Tuning a minibinder against the copper chaperone PCu(A)C

An arginine stands out on one strand of the copper chaperone PCu(A)C from an unclassified Oceanospirillaceae bacterium. Set beside a surface rich in methionine and proline, it offers a binder both a charged tip to pair with and a long stem to lean on.

The target sequence: MKTKLCLIFSLFCSTYASAGLDIDQGYVRAVPPGKMMSAAFMHLSNNTGQTITLIGGTSPNVKAIEVHNHSMVNGVMKMVRIPGLSIEPGKTVILKPGGLHLMLIGLKRKLNKGESFSFNLQFKNIPAQSIDLPVKSLIAP

The starting minibinder, 76 residues long: NLGLEEEGFEVESFGYSSDDIDIYFYFLYQKKTGKLYTLVQIIRDGKTRFELYPEDSENYTEFTSIEDVKEYLRNQ

This is the structural model for those sequences.
């Protein structure tokens, strides 16, 4: 009597997201040296079990790092600070040119393409996250 | 929108607005030549000026109208 083991695998869809915030496709824009401000862009994916609220950043090489978005002010499109950017569990928020971005205000040194720029992302409800981003002068088509 | 896409550029931008000043950065790729520029628009006291930087240059050409910027770029 031959007994064949029939393995029925129940696919358990584990709902456990990865243990952190994922930051990818990040860069800082190279700007003319005399302008003393720039922007950082990235994708932020929240793989935690809680809402994460980005409130800005810090660096010894810049006076302030703020979250900015476009807004209509008296019929004119302006780029203004927002106090925080909430990222729901399992969601990705995109910081991109013409949209949400990190504004770097009061650059203390020149940003050269091909170099890296390091800063900390600051959050309302998780520890700061250190990041190191390439400085780019152009987005390829 | 400055109308630079109609002049044959791909455009990427970001800006900063405050009570005193608005500053907009336009990163320009000129499709027919492959040339790269940064255009900085500065708005203060209701007046607009432009600084046009060739790629990697610390030097710029200044303008007070977008039409003068476009004419300059057409002659490059």
């Amino acid at each position: 009597m031959k007994t064949k083991l029939c393995l029925i695998f129940s696919l358990f869809c584990s709902t456990y997201a990865s243990a952190g915030l994922d930051i990818d496709q990040g860069y800082v824009r190279a700007v003319p040296p005399g302008k003393m401000m720039s922007a950082a862009f990235m994708h932020l994916s929240n793989n935690t079990g809680q809402t994460i609220t980005l409130i800005g950043g810090t660096s010894p090489n810049v006076k302030a790092i703020e979250v900015h978005n476009h807004s209509m002010v008296n019929g004119v499109m302006k780029m203004v600070r927002i106090p925080g950017l909430s990222i729901e569990p399992g969601k990705t928020v995109i910081l991109k040119p013409g949209g949400l971005h990190l504004m770097l205000i009061g650059l203390k040194r020149k940003l050269n393409k091909g170099e890296s720029f390091s800063f900390n992302l600051q959050f309302k409800n998780i520890p700061a996250q250190s990041i190191d981003l390439p400085v780019k002068s152009l987005i390829a088509p | 929108n400055l109308g630079l896409e109609e002049e044959g550029f791909e455009v990427e931008s970001f800006g900063y607005s405050s009570d005193d000043i608005d500053i907009y950065f336009y990163f320009l790729y000129q499709k027919k030549t492959g040339k790269l520029y940064t255009l900085v628009q500065i708005i203060r006291d209701g007046k607009t000026r432009f600084e046009l930087y060739p790629e990697d240059s610390e030097n710029y050409t200044e303008f007070t109208s977008i039409e003068d910027v476009k004419e300059y770029l057409r002659n490059q």

Every structure here was modeled, and every binding outcome is a prediction from those models rather than a measurement.

At the start, the binder's first strand met that arginine, R29, through E12 and F14, while Y16 lay against the target's M37, H68, M103 and I105. The other three strands reached target residues including P32, K35, K78 and L138. Each new design was made from the best one so far, called the working design.

S57A, in a binder loop, was a predicted gain for binding. The serine had no steady contact with the target, and the alanine only grazed the target's P33. Dropping a hydroxyl may suit the neighborhood of a nonpolar proline ring, but so faint a contact explains little. S57A was carried forward.

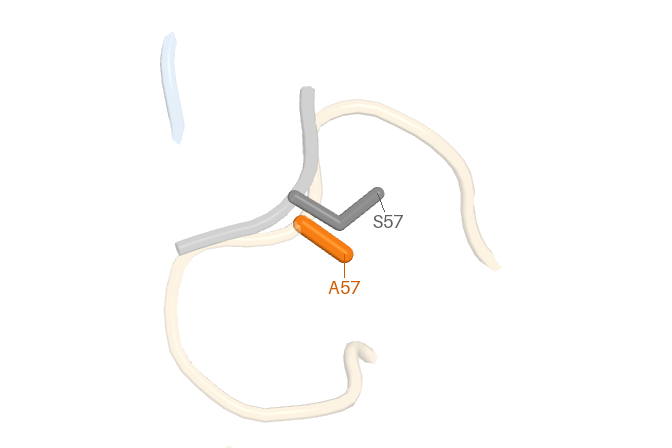
S57A, with the old side chain gray and the new one orange; target residues, blue in close-ups, are too distant to be drawn here. Each close-up shows one of several predicted models, with close polar atoms joined by dashes; a bond that most other predictions lack is treated as absent in the text.

With E12I/G15Y/L36F/T38L, the binder was expected to bind far less avidly. The model could not place it reliably on the target. Isoleucine removed the charge that had paired with the target's R29, and tyrosine added bulk where the glycine backbone had hydrogen-bonded to the target's H101. Either could have hurt, as could the two third-strand substitutions.

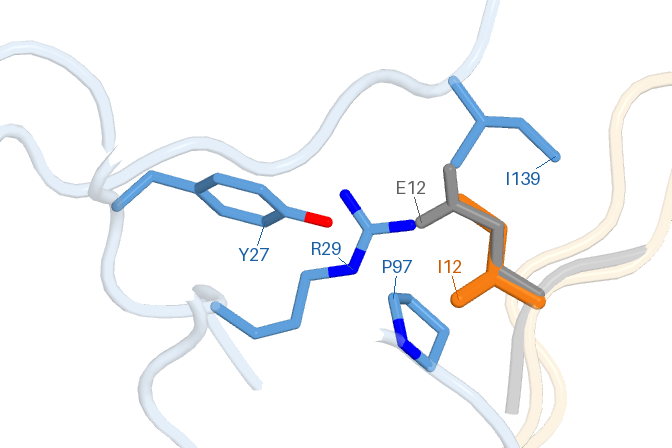
E12I, laid onto the earlier design's pose, with target residues Y27, R29, P97 and I139.

Versus the working design, E12A/S13F/F25L/Y53F was predicted to bind far worse, and no trustworthy complex emerged. Alanine could not form the salt bridge to the target's R29, and leucine replaced a second-strand ring that had covered the target's V31, K35 and M37. With four simultaneous substitutions, the cause remained open.

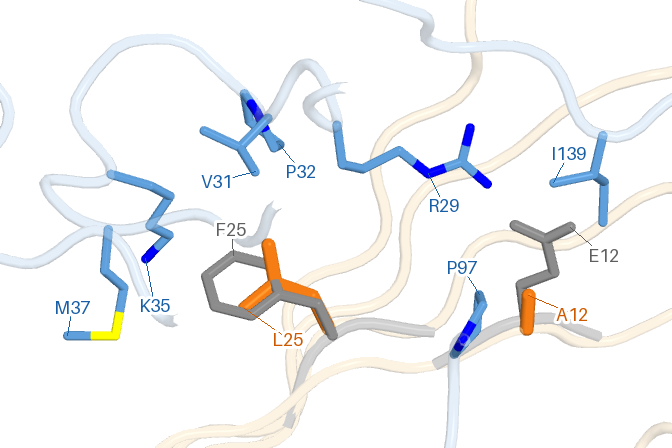
E12A and F25L, laid onto the earlier design's pose, with target residues including R29, V31, K35 and M37.

Between the working design and Y16W/F27R/L36G/V40I, the better predicted binder was the working design, by a wide margin. The variant had no convincing placement. Plausibly, the new arginine was repelled by the target's R29, where the phenylalanine had rested. Tryptophan may also have been too large for the tyrosine's site, and glycine left no side chain to meet the target's L138.

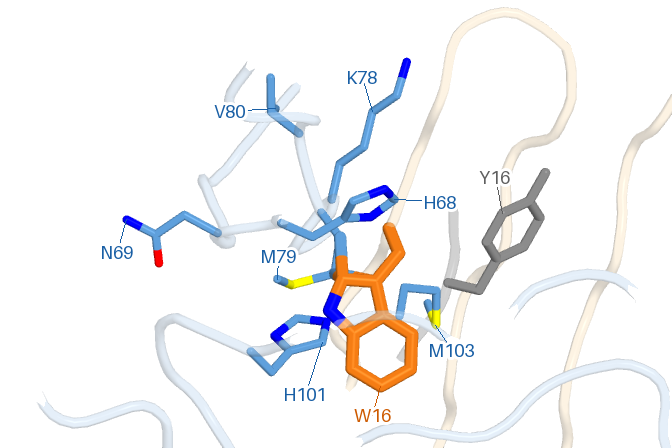
Y16W, with target residues including H68, M79, H101 and M103.

With V40I alone, the modeled binder appeared to hold the target about as tightly as before. On the third strand, valine had touched the target's K35, and the longer isoleucine reached P32 as well. The extra carbon fitted but brought no clear benefit, so the working design kept its valine.

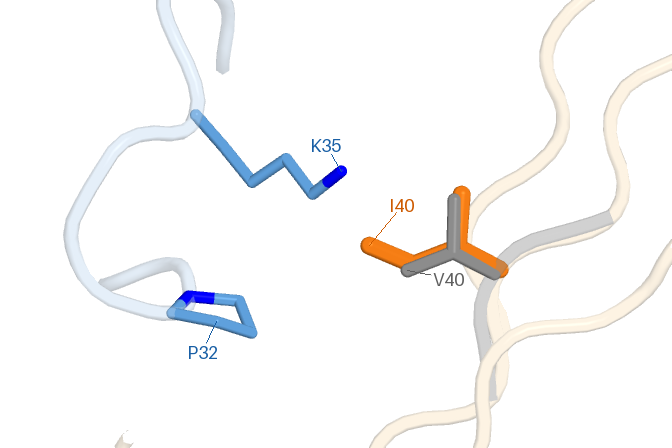
V40I, with target residues P32 and K35.

The model suggested that Y16H left affinity lower than before. Histidine still met the target's M37, H68 and M103, but lost the tyrosine's contact with I105. Because this substitution came alone, the loss can be traced to it: a smaller, more polar ring probably covered this largely hydrophobic patch less well.

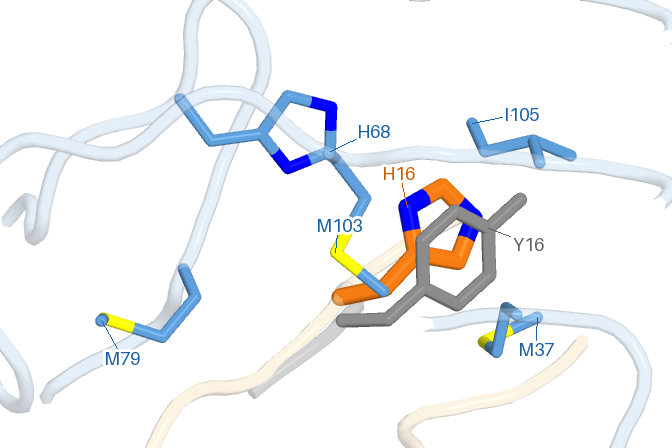
Y16H, with target residues M37, H68, M79, M103 and I105.

S13Y/Y16F/L36M/V40W was a computed loss for binding. All four positions kept their target partners, and the phenylalanine lay against the same patch as the tyrosine before it. Nearby, the binder's F25 traded the target's V31 and K35 for M103, and the binder's Y53 gained a hydrogen bond to K35. The bulky tryptophan may have disturbed its neighbors, but the contacts gave no clear cause.

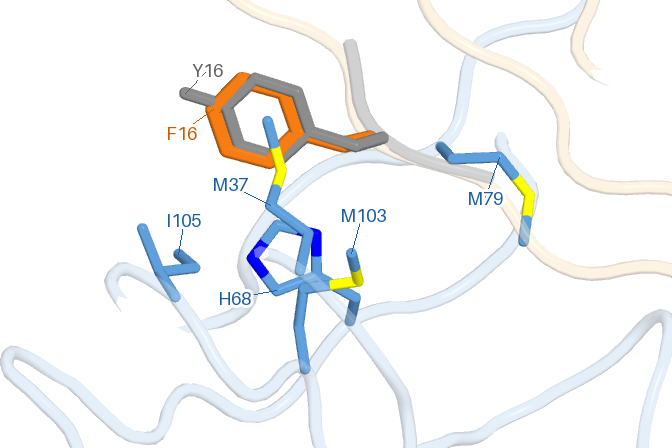
Y16F, with target residues M37, H68, M79, M103 and I105.

With E10L/S13F/V40I/Y53W, the prediction was that the binder might well bind more avidly. On the first strand, L10 reached the target's P141, and F13 settled against the target's M79 and G98 while preserving the backbone hydrogen bond to G98. On the fourth, W53 spread across the target's P32, P33 and K35, where tyrosine had met only P32. The binder's I40 also reached P32, though its E58 drew back from P33.

Aromatic rings pack well against prolines and methionines, so broader nonpolar coverage is a reasonable explanation. V40I had been neutral alone, which points toward the other substitutions or the combination. All four entered the working design.

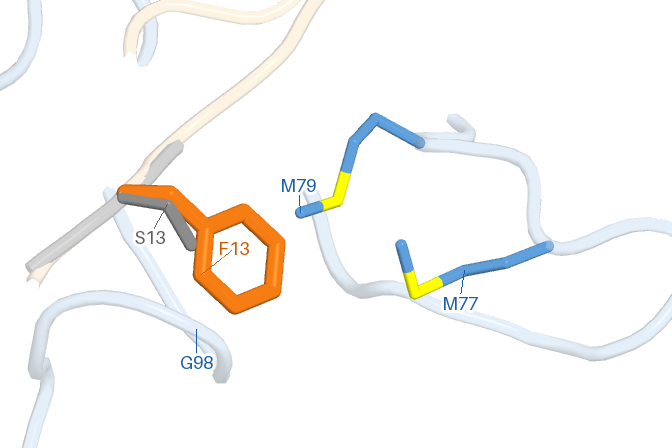
S13F, with target residues M77, M79 and G98.

Compared with the working design, G46R was predicted to bind about equally well. Neither glycine nor arginine made a lasting contact with the target from this binder loop, so the added charge had no evident partner there. It was not kept.

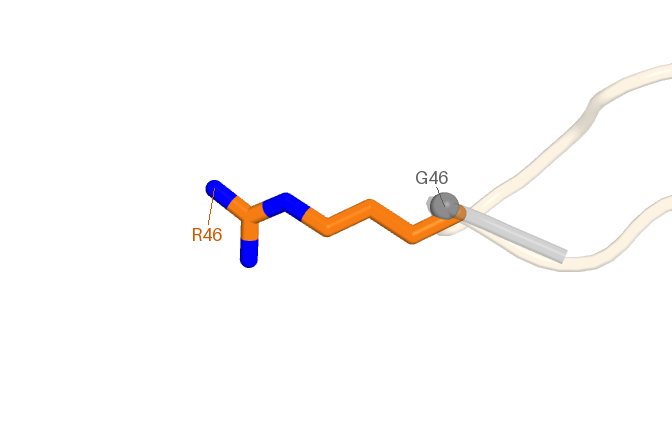
G46R, with no target residue near enough to be drawn.

Of the working design and the Y16I/I40Y variant, the model strongly favored the working design. It found no dependable arrangement for the variant. Branched isoleucine probably could not replace a flat ring against the target's M37, H68, M103 and I105, while tyrosine may have crowded the target's P32 and K35. The two effects could not be separated.

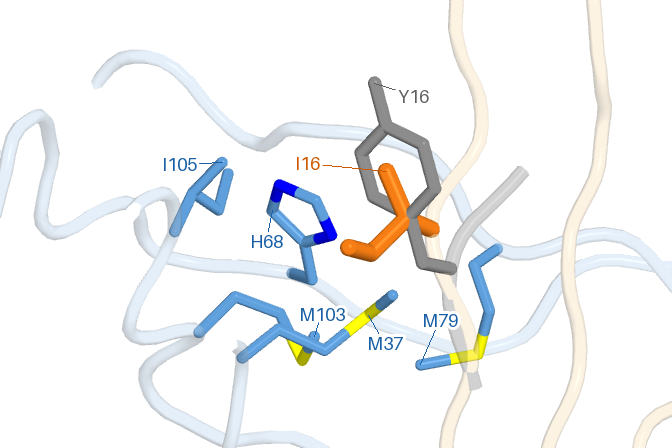
Y16I, with target residues M37, H68, M79, M103 and I105.

With Y24F/F27T, both on the second strand, the binder appeared in the model to bind more tightly. Y24 had hydrogen-bonded to the backbone of the target's M77, whereas F24 nestled against M77 and M79, whose flexible, nonpolar side chains suit a plain ring. T27 replaced packing against the target's R29 with a hydrogen bond to it, and also touched the target's I139.

The binder's T38 gained a hydrogen bond to R29 too, while its E12 lost the salt bridge and its S17 lost a backbone pairing with the target's M79. The trade was apparently worthwhile, and both substitutions were kept.

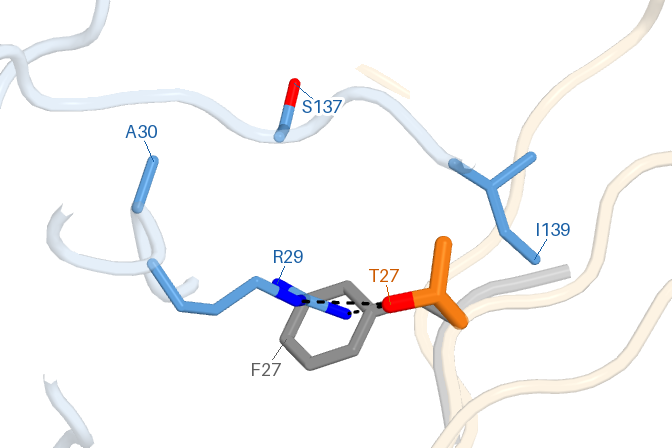
F27T, with target residues R29, A30, S137 and I139.

The model suggested that N1S/F13V/D19P/Y29E left affinity higher than before. The binder's F13, which by now lay against the target's M77 and G98, gave way to a valine that touched M79 and retained the backbone bond to G98. Binder loop positions 1 and 19 stayed clear of the target, and position 29 still only brushed the target's I139.

Along the first strand, E12 regained its salt bridge to the target's R29, F14 reached the target's H101, and S17 recovered its backbone pairing, although the binder's T27 and T38 lost their hydrogen bonds to R29. Valine favors strands and may have helped this one seat itself, but it was not tested alone. All four substitutions were carried forward.

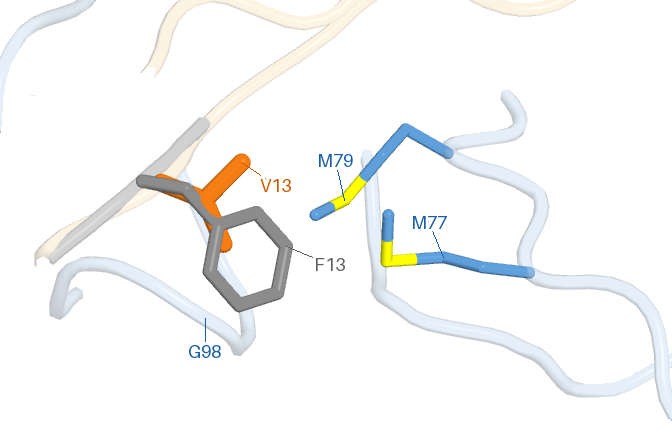
F13V, with target residues M77, M79 and G98.

E12M/F14Y/L28I/L36W was a large predicted loss for binding. Methionine gave up the salt bridge to the target's R29 and lay against P97, A140 and P141. The binder's Y14 and W36 kept their predecessors' partners, and position 28 had hardly been involved. Yet the first strand loosened elsewhere: V13 left the target's M79, S17 lost its backbone pairing, and Y16 left the target's M103. The missing charge or the added hydroxyl at position 14 may have unsettled it.

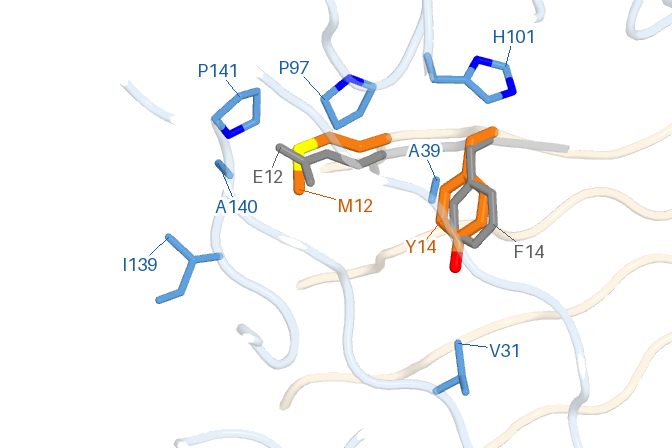
F14Y and E12M, with target residues including A39, P97, H101 and P141.

With L10V/E12P/E29Q/E51D, the binder was expected to bind less avidly. D51 preserved the salt bridge to the target's K35, and binder positions 10 and 29 lost only faint contacts. P12, however, exchanged the glutamate's contacts for a backbone bond to the target's G98, and the binder's V13 took over the target's R29 and F41 from F14. This looks like a strand slipping by one residue, perhaps because proline fits poorly into regular strands.

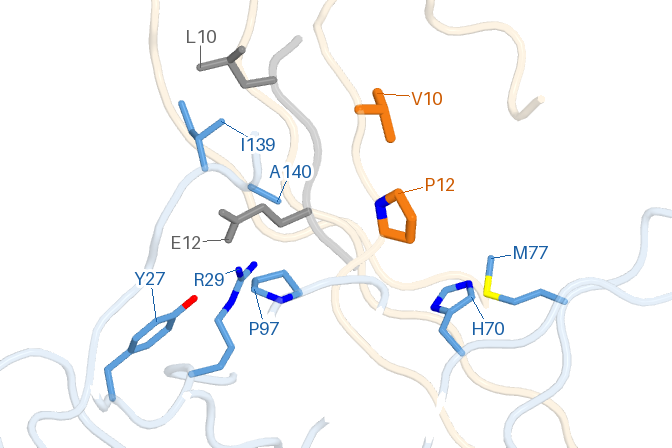
E12P and L10V, with target residues including Y27, R29, P97 and I139.

Versus the working design, F14I bound far worse in the prediction. Isoleucine still touched the target's R29, S38, A39 and F41, but fell short of H101 and M103. Its neighbors suffered too: E12 lost its salt bridge, V13 its contact with the target's M79, and G15 its backbone bond to H101. Hydrophobicity alone was evidently insufficient, and the ring's reach and shape probably held the surrounding strand in place.

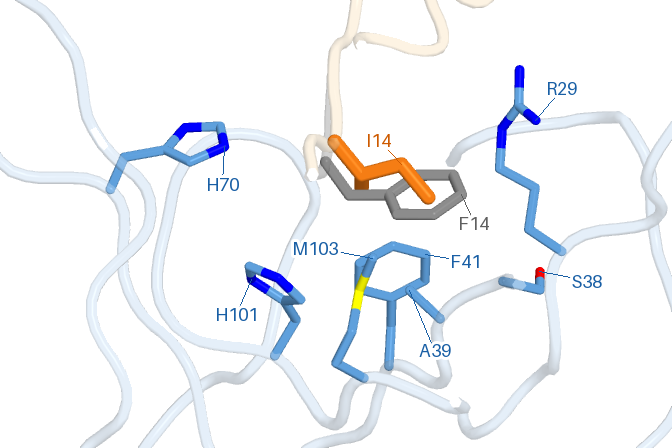
F14I, with target residues including R29, F41, H101 and M103.

Between the working design and L36F/T38I/E55S/E58D, the better predicted binder was the working design. On the third strand, F36 added a contact with the target's I139 and I38 one with L138, but the binder's E12 and T27 both lost I139. In the loop, serine gave up E55's salt bridge to the target's K113 and hydrogen bond to S137, while position 58 remained marginal. The new packing seemingly did not repay those losses.

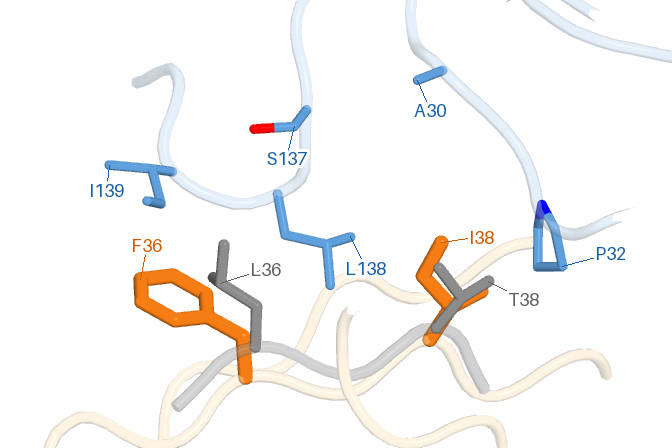
L36F and T38I, with target residues A30, P32, S137, L138 and I139.

With D22G, the modeled binder appeared to bind less tightly. The second-strand aspartate had rested against the target's K78 and formed a salt bridge with it, and glycine did neither. Other contacts shifted as well, with the binder's E12 losing its bridge to R29 and F14 leaving the target's H101. The lost charge pair is the simplest explanation, though glycine's flexibility may have contributed.

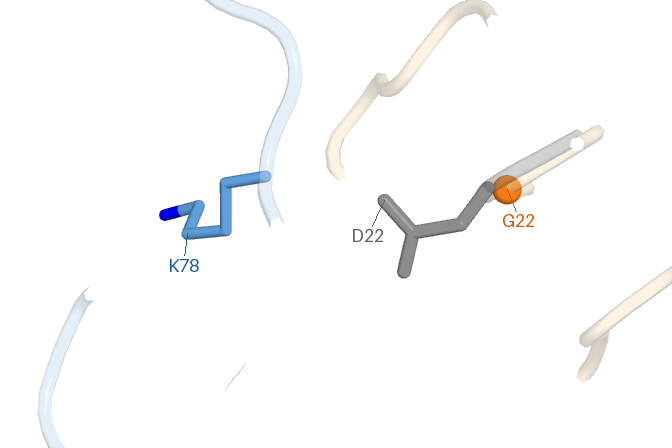
D22G, with target residue K78.

The best design overall was therefore the one completed by N1S/F13V/D19P/Y29E. Relative to the start, it carried N1S/E10L/S13V/D19P/Y24F/F27T/Y29E/V40I/Y53W/S57A, and it was predicted to bind far better, with a confidently modeled interface.

Its sequence: SLGLEEEGFLVEVFGYSSPDIDIFFYTLEQKKTGKLYTLIQIIRDGKTRFELWPEDAENYTEFTSIEDVKEYLRNQ

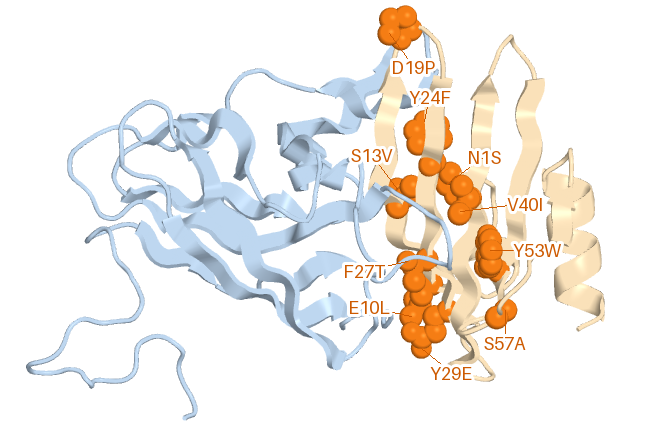
The final complex, with the target pale blue, the binder pale orange and the side chains that differ from the start as orange spheres.

For this target, the predictions favored a binder strand that hydrogen-bonds through its backbone to the target's G98, H101 and M79 and presents two aromatic rings. Phenylalanine at binder position 14 spanned the target from R29 to H101 and M103, and tyrosine at 16 covered M37, H68, M103 and I105. Around them, the favored combinations placed the binder's nonpolar V13 and F24 against the target's M79, a small T27 beside the target's I139, and a broad W53 over the target's P32 and P33.

The predictions also favored acidic binder side chains facing the target's positive charges: E12 with R29, D22 with K78, E51 with K35, and E55 and D56 with K113. Only D22 was tested alone. Every design that replaced E12 fared worse, but each carried other substitutions, and one improved design lacked its salt bridge.

The clearest things to avoid were trading the ring at binder position 14 for a branched side chain, shrinking the ring at 16, and stripping the side chain from 22. Proline in the first strand, large aromatics at 40 and replacements for L36 were also disfavored, though only in combinations. Extra hydrophobic bulk did not reliably improve predicted binding, and seemed most useful when the first strand stayed seated.